User: Which surface of the iron-sulfur cluster carrier protein does this 66-residue minibinder cover?

Target: MSNCGSCPSSKSCNKEQSSCGVSNNPKNKINRIIGVMSGKGGVGKSTSTALIAKSLRKKGYKVGILDADITGPSIPRLLGVSNLRANTIDGELHPVISKDDIKVMSLNLLIEDENQPVIWRGAMISNAVKQFYTDVIWGDLDYLIIDMPPGTGDVALTVMQSIPLNGVVMISVPQDMVSMIVSKAVNMVKKMNIDIIGVVENMSYILCPDCGKKIRIFNSNNSRDFLDEMNLNLLGSLPMNSEIGNVSVGIYESDENLDDLFNPIVNNMLNSLNKIENEKYIISTI

Starting binder: MKEELEKFIEENFKKFLKMKKEDREELIKYYKLVYREKDEKIGKVLLNVTKARFEELVEEVEEAEQ

Predicted starting complex, target first:
Amino acid sequence: MSNCGSCPSSKSCNKEQSSCGVSNNPKNKINRIIGVMSGKGGVGKSTSTALIAKSLRKKGYKVGILDADITGPSIPRLLGVSNLRANTIDGELHPVISKDDIKVMSLNLLIEDENQPVIWRGAMISNAVKQFYTDVIWGDLDYLIIDMPPGTGDVALTVMQSIPLNGVVMISVPQDMVSMIVSKAVNMVKKMNIDIIGVVENMSYILCPDCGKKIRIFNSNNSRDFLDEMNLNLLGSLPMNSEIGNVSVGIYESDENLDDLFNPIVNNMLNSLNKIENEKYIISTI
Amino acid sequence: MKEELEKFIEENFKKFLKMKKEDREELIKYYKLVYREKDEKIGKVLLNVTKARFEELVEEVEEAEQ
């Protein structure tokens, strides 16, 4: 049902004309596909992916997560589905479903026997991501969120070439904003003709334990100047504070507080994405 | 999947033999995962990712020969 000449919704097809020959499962209708990426590992990308997905789900959207980054904190662990295994129903491969009703797929969810750890190499990951996009029964999704591999290597590039992303959210920390790490990732995404929805600045400040005031360790003017220079939207900033819980640690004890942190970020993300799509619609009608 | 795996191994055996011992042992572990998998769809995914790793290793051998 989804293709260039007979796309069921056609909204996501026009910007992936070269990928219109890429097979989609006809039982899937995915309205928006968002990649979450970073210039390097260790910046809280996977945790941000999970919290963005939870915020979208709490807003009533149908959400799936495709895990393309199995190093560090994994999506199955963050969504509480590590003990589940994807399976086949009526000859079709289905994702696991979290307690929050988020559909999740990962290479690590295909392994039945956990006694022997499997090391997945980059080519295996990029191949699996293609298969998960084309073959898994996602059904109707408002959002498919892809937890991209960290960095700007061949695996990340292959995923961006293979999956028709509607946009990318960049996760970064302040010190990377003033370095080549973020600019290389941004330039790669722009070279692939993929829209950048915006940037989330993680570990941006500490909350004062006595008064709750934000304390910035890094000069925020440098980050703002960089974003302006690159013409990038700031979607929001997140703290580095052990009392509120590190975004990667304590997430399960303070879900309500983390939701409050991510709701404005996701609202900004949606506004930015809507603006991008509206601009493309206006162009197509001219 | 067992038949498709066996065909793949047979057709690519000469290239497999050119690989380093460690790489051949790695591939054998992946072949065993595919061979043991009872679910046809999961087995196909595992075979396809195994083929992708195989091609990557073939490229490494060809680069070393040049």
């Amino acid at each position: 049902m989804s293709n260039c000449g007979s796309c069921p919704s056609s909204k996501s097809c026009n910007k992936e004309q070269s990928s219109c020959g890429v097979s989609n499962n006809p039982k899937n209708k995915i309205n928006r596909i968002i990649g979450v990426m970073s210039g390097k590992g260790g910046v809280g990308k996977s945790t941000s992916t999970a919290l963005i997905a939870k915020s979208l789900r709490k807003k009533g959207y149908k959400v799936g997560i495709l895990d393309a980054d199995i190093t560090g904190p994994s999506i199955p662990r963050l969504l509480g589905v590590s003990n589940l295994r994807a399976n086949t129903i009526d000859g079709e491969l289905h994702p696991v479903i979290s307690k929050d009703d988020i559909k999740v797929m990962s290479l690590n969810l295909l392994i039945e026997d956990e006694n022997q750890p499997v090391i997945w190499r980059g080519a295996m990951i990029s191949n699996a991501v293609k298969q998960f996009y084309t073959d898994v029964i996602w059904g109707d999704l408002d959002y498919l969120i892809i937890d991209m591999p960290p960095g700007t290597g061949d695996v990340a590039l292959t995923v961006m070439q293979s999956i028709p992303l509607n946009g990318v959210v960049m996760i970064s920390v302040p010190q990377d904003m003033v370095s080549m790490i973020v600019s290389k990732a941004v330039n790669m995404v722009k070279k692939m003709n993929i829209d950048i929805i915006g940037v989330v600045e993680n570990m941006s400040y500490i909350l004062c334990p006595d008064c709750g005031k934000k304390i910035r360790i890094f000069n925020s003017n440098n980050s703002r100047d960089f974003l302006d220079e690159m013409n990038l939207n700031l979607l929001g900033s997140l703290p580095m504070n052990s009392e509120i819980g590190n975004v990667s640690v304590g997430i399960y004890e303070s879900d309500e507080n983390l939701d409050d942190l991510f709701n404005p970020i996701v609202n900004n993300m949606l506004n930015s994405l809507n603006k991008i799509e509206n601009e493309k619609y206006i162009i197509s009608t001219i | 999947m067992k038949e498709e795996l066996e065909k793949f191994i047979e057709e690519n055996f000469k290239k497999f033999l050119k690989m380093k011992k460690e790489d051949r042992e790695e591939l054998i572990k992946y072949y065993k995962l595919v061979y043991r998998e009872k679910d046809e769809k999961i087995g196909k995914v595992l075979l396809n990712v195994t083929k992708a790793r195989f091609e990557e290793l073939v490229e490494e051998v060809e680069e070393a020969e040049q």

Advisor: It covers the target helix bearing M124 and Q131, the preceding loop around R121, and a neighbouring patch including T88 and L110. The binder uses its second and third helices and the loop between them. All structures and binding changes here are computed, not measured.

User: Is the effect of the binder edit R53Y on affinity positive, negative, or null?

Advisor: Positive, by prediction. The binder's R53, in helix 3, lies against target R121 and M124, bringing like charges together. Tyrosine keeps both contacts and probably relieves the repulsion. This candidate becomes the parent, the design that further edits build on.

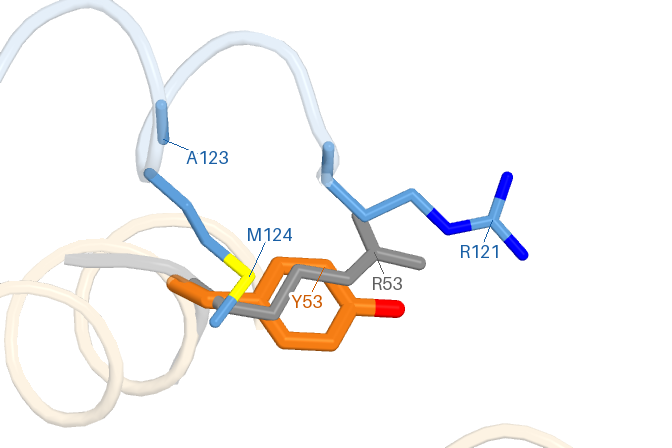
R53Y beside target R121, A123 and M124, with the old side chain gray, the new one orange and target residues blue. Only one of the repeated predictions is pictured each time, with dashes for its possible hydrogen bonds; a bond that most other predictions lack is treated as absent in the text.

User: Do Y30W and E56Q together make it a weaker binder?

Advisor: Yes, it is predicted to be weaker. In helix 2, tryptophan touches target I111, P117 and W120 but loses the tyrosine's hydrogen bond to the target's I119 backbone. Binder Q56 gains a bond to the backbone of target A123, and target R121 switches its salt bridge from binder E26 to D23. Losing the hydroxyl may matter, but the edits are not separated.

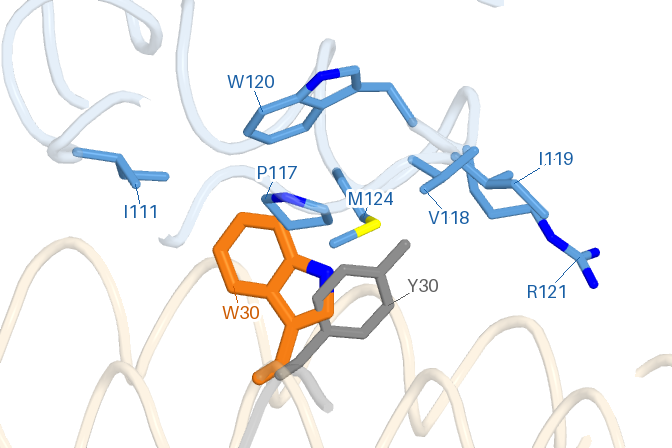
Y30W with target I111, P117, I119, W120 and M124.

User: Will the target be bound less tightly after E56G?

Advisor: Yes, less tightly in the model. Binder E56 rests against target A123, while glycine makes no lasting contact. Glycine's flexibility may also destabilize helix 3.

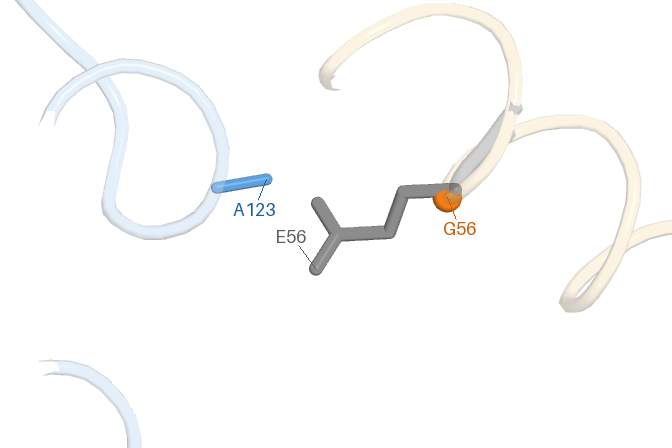
E56G beside target A123.

User: Is the combined effect of K41I, V49L, T50V and Y53R positive, negative, or null?

Advisor: Strongly negative for predicted affinity. Binder L49 adds contact with target W120, and position 50 still only grazes target M124. However, I41 gives up the parent's salt bridge to target D135, and R53 returns a positive charge beside target R121. That reversal undoes an earlier gain and probably explains part of the drop.

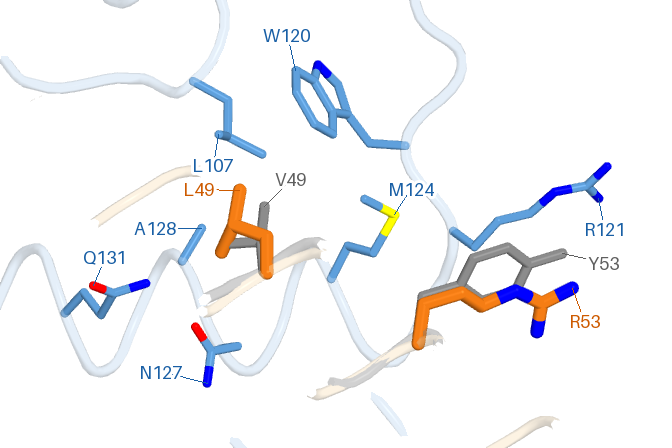
V49L and Y53R with target W120, R121, M124, N127 and A128.

User: Could you tell me whether K41D with N48Q weakens binding?

Advisor: Yes, predicted binding is far weaker. In the parent, K41 pairs with target D135 and N48 hydrogen-bonds to target Q131. Aspartate could repel D135, and the longer glutamine could misplace the hydrogen bond. Both are inferences, since the model cannot place this candidate reliably.

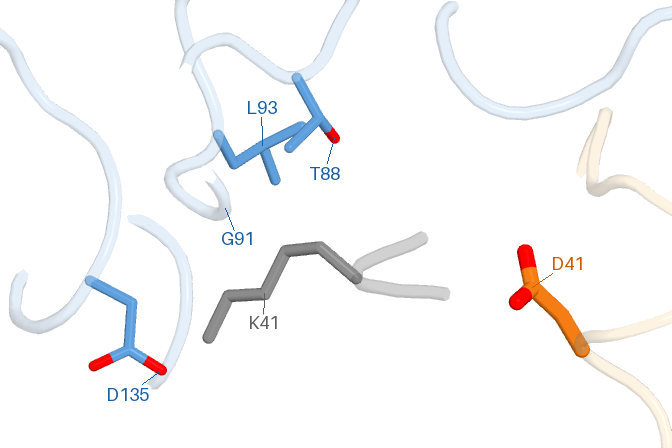
K41D laid onto the parent's pose, with target T88, G91, L93 and D135.

User: Will the target be held less tightly after Y30M, V45L, V49T and E56F?

Advisor: Yes, much less tightly by prediction, and no dependable bound arrangement emerges. Methionine lacks the hydroxyl that bonds to target I119, and threonine puts a polar group where valine meets target M124 and A128. Either could hurt, as could the bulkier residues at binder positions 45 and 56.

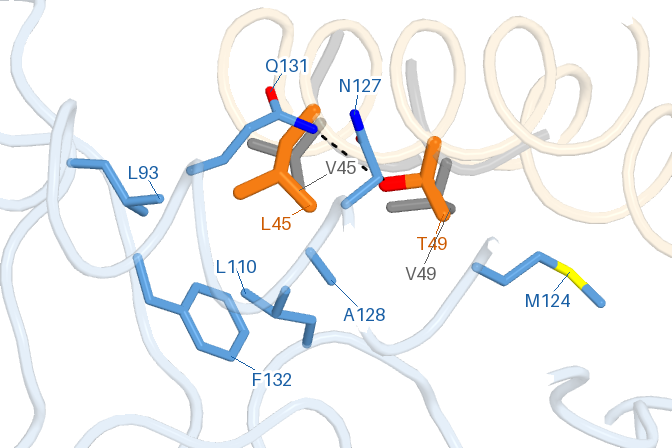
V49T and V45L with target L110, M124, N127, A128 and Q131.

User: What about F16K with V49M: positive, negative, or null?

Advisor: Positive for computed affinity. Binder M49 keeps valine's contacts with target M124 and A128 and its backbone hydrogen bond to N127, while also reaching L107 and W120. Binder Y30 gains contact with target P117 and W120 too. Position 16, in helix 1, has no lasting target contact either way, so methionine's long, flexible, nonpolar chain is the likelier cause. Both edits join R53Y in the parent.

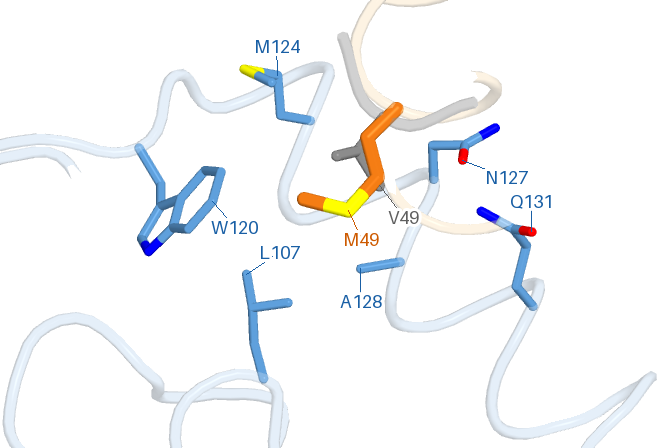
V49M with target L107, W120, M124, N127 and A128.

User: Do Y53G and E56M make this parent a weaker binder?

Advisor: Yes, weaker binding is expected. Binder M56 touches target R121 as well as A123, but G53 only brushes the surface that tyrosine covers at R121 and M124. The salt bridge from binder K41 to target D135 also disappears. Lost ring packing and a more flexible helix are plausible costs.

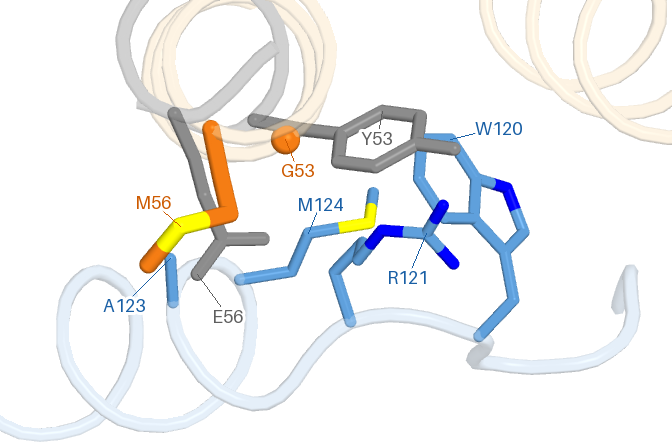
Y53G and E56M with target W120, R121, A123 and M124.

User: Will the target be bound less tightly after E37L?

Advisor: Yes, far less tightly in the prediction, which finds no trustworthy placement for the binder. In the parent, E37 sits in the loop between helices 2 and 3 and only skims target I111, so its contacts do not explain so large a loss.

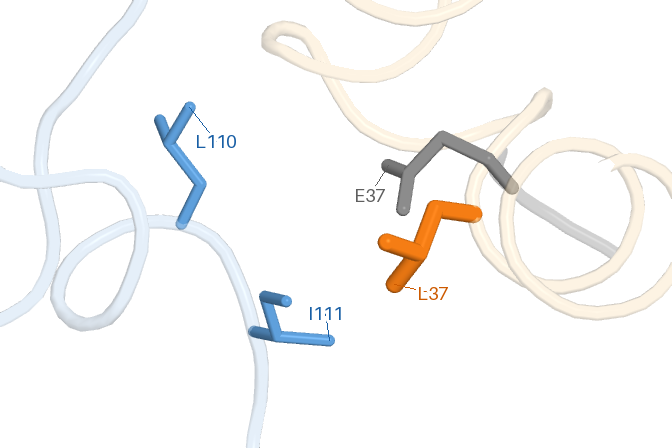
E37L beside target L110 and I111.

User: Which way does affinity move with Y30Q, M49F, Y53E and E56I?

Advisor: Sharply down, according to the model. These edits remove both tyrosines facing target R121 and M124, and put a rigid ring where methionine reaches toward target L107. The bound structure is too uncertain to show new contacts, and no single edit can be blamed.

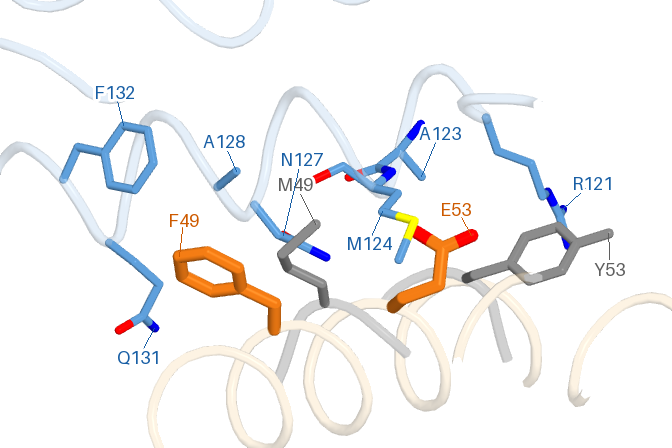
M49F and Y53E with target R121, M124, A128 and F132.

User: I wonder whether M49I alone makes it a weaker binder.

Advisor: Yes, it is modelled as weaker. Isoleucine still meets target M124 and A128 but no longer reaches L107 or W120, and binder L33 loses contact with target N115 and W120. Both side chains are nonpolar, which suggests that length and shape matter here.

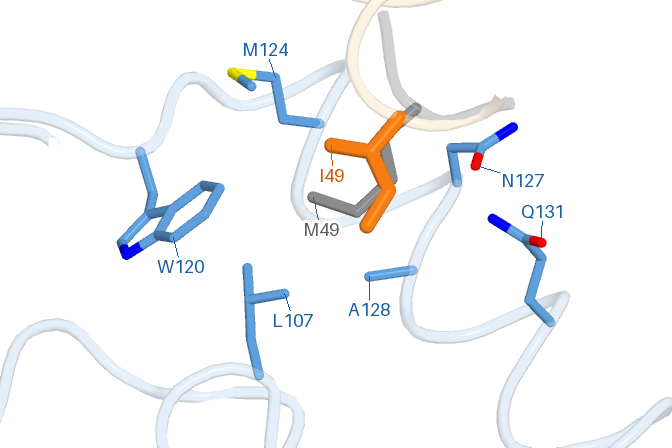
M49I with target L107, W120, M124 and A128.

User: Is the target held less tightly after V34I, V45I, M49V and T50V?

Advisor: Yes, a looser hold is predicted. Binder I45 adds contact with target L93, while I34 and V50 make no lasting contact. V49 falls short of target L107 and W120, and binder Y30 and L33 also lose W120. This resembles M49I, so losing methionine is a likely contributor.

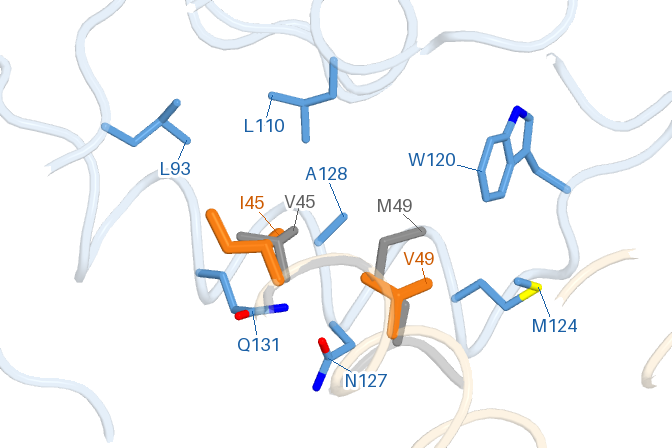
M49V and V45I with target L93, W120, M124, A128 and Q131.

User: Is the effect of I42W, K44H, N48E and Y53Q positive, negative, or null?

Advisor: Heavily negative by prediction, with the binding geometry left unresolved. Tryptophan may be too bulky where binder I42 meets target L110. N48E changes a hydrogen-bond partner of target Q131, which binder K44 only grazes, and Y53Q removes the ring beside target R121. Their individual costs are unknown.

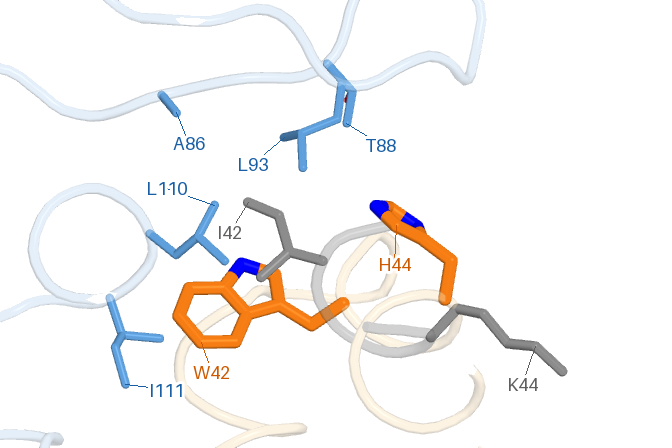
I42W and K44H laid onto the parent's pose, with target A86, T88, L93, L110 and I111.

User: Does E37V with L46Y make it a weaker binder?

Advisor: Not weaker, just about equivalent in the model, so the parent stays. Binder Y46 trades leucine's contact with target I111 for L110 and W120, while contacts elsewhere with target P117, N115 and T88 drop away. Gains and losses may cancel. Binder V37 makes no lasting contact, and its tolerance here argues against reading E37L as a strict need for glutamate.

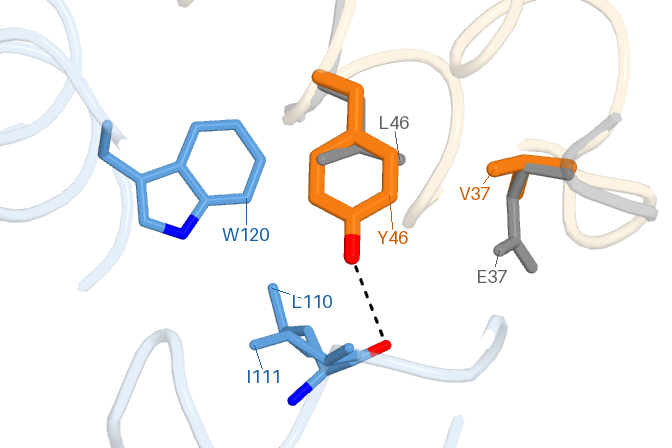
L46Y and E37V with target L110, I111 and W120.

User: Will the target be bound less tightly after K32E, L33I, K41V and T50V?

Advisor: No, more tightly, the model predicts. Binder I33 settles against target P117 instead of I111, N115 and W120. V41 keeps target T88 and gains G91, giving up L93 and the D135 salt bridge. Binder E32 has no lasting contact, and V50 only brushes target M124. The branched side chains at 33 and 41 may fit better, but the contacts do not clearly explain the gain. All four edits enter the parent.

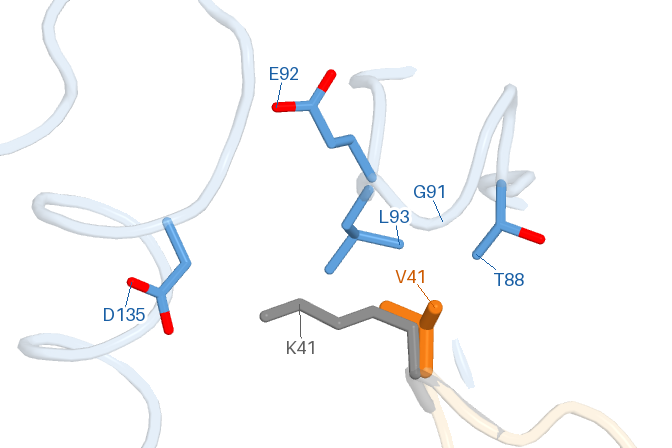
K41V with target T88, G91, E92, L93 and D135.

User: Which design comes out best overall?

Advisor: That latest candidate, carrying F16K, K32E, L33I, K41V, V49M, T50V and R53Y. Its predicted binding is far better than the starting design's, and its interface is modelled with confidence.

Final binder: MKEELEKFIEENFKKKLKMKKEDREELIKYYEIVYREKDEVIGKVLLNMVKAYFEELVEEVEEAEQ

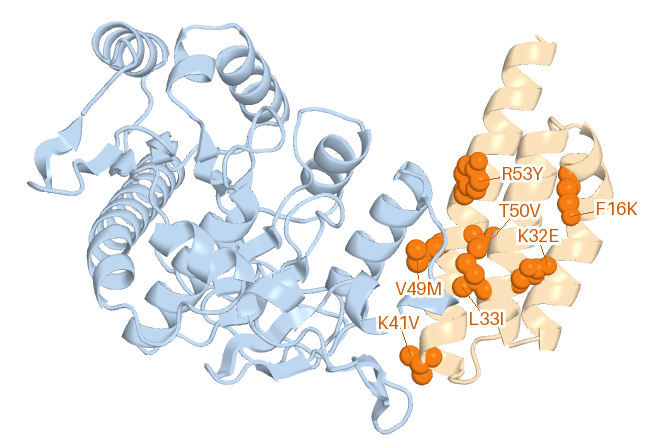
The final complex, with the target pale blue, the binder pale orange and side chains that differ from the start as orange spheres.

User: What does this target want from a binder?

Advisor: The predictions favor close packing around target W120, R121 and M124, supplied by binder positions 30, 49 and 53. Single edits give the clearest evidence: tyrosine over arginine at 53, long, flexible methionine over isoleucine at 49, and glutamate over glycine at 56, against target A123. Tyrosine at 30 offers both packing and a hydrogen bond to the target backbone, though its replacements all come with other edits.

Around that centre, the favored design sets nonpolar I33, V41 and I42 against target P117, T88 and L110, respectively. Binder V45 and N48 hold target Q131, binder E26 pairs with target R121, and binder D39 hydrogen-bonds to target T88. A salt bridge to target D135 appears dispensable.

The predictions argue against a positive charge at binder position 53, shorter branched residues at 49, glycine on the contact face of helix 3, and leucine at 37, whose large cost the contacts leave unexplained.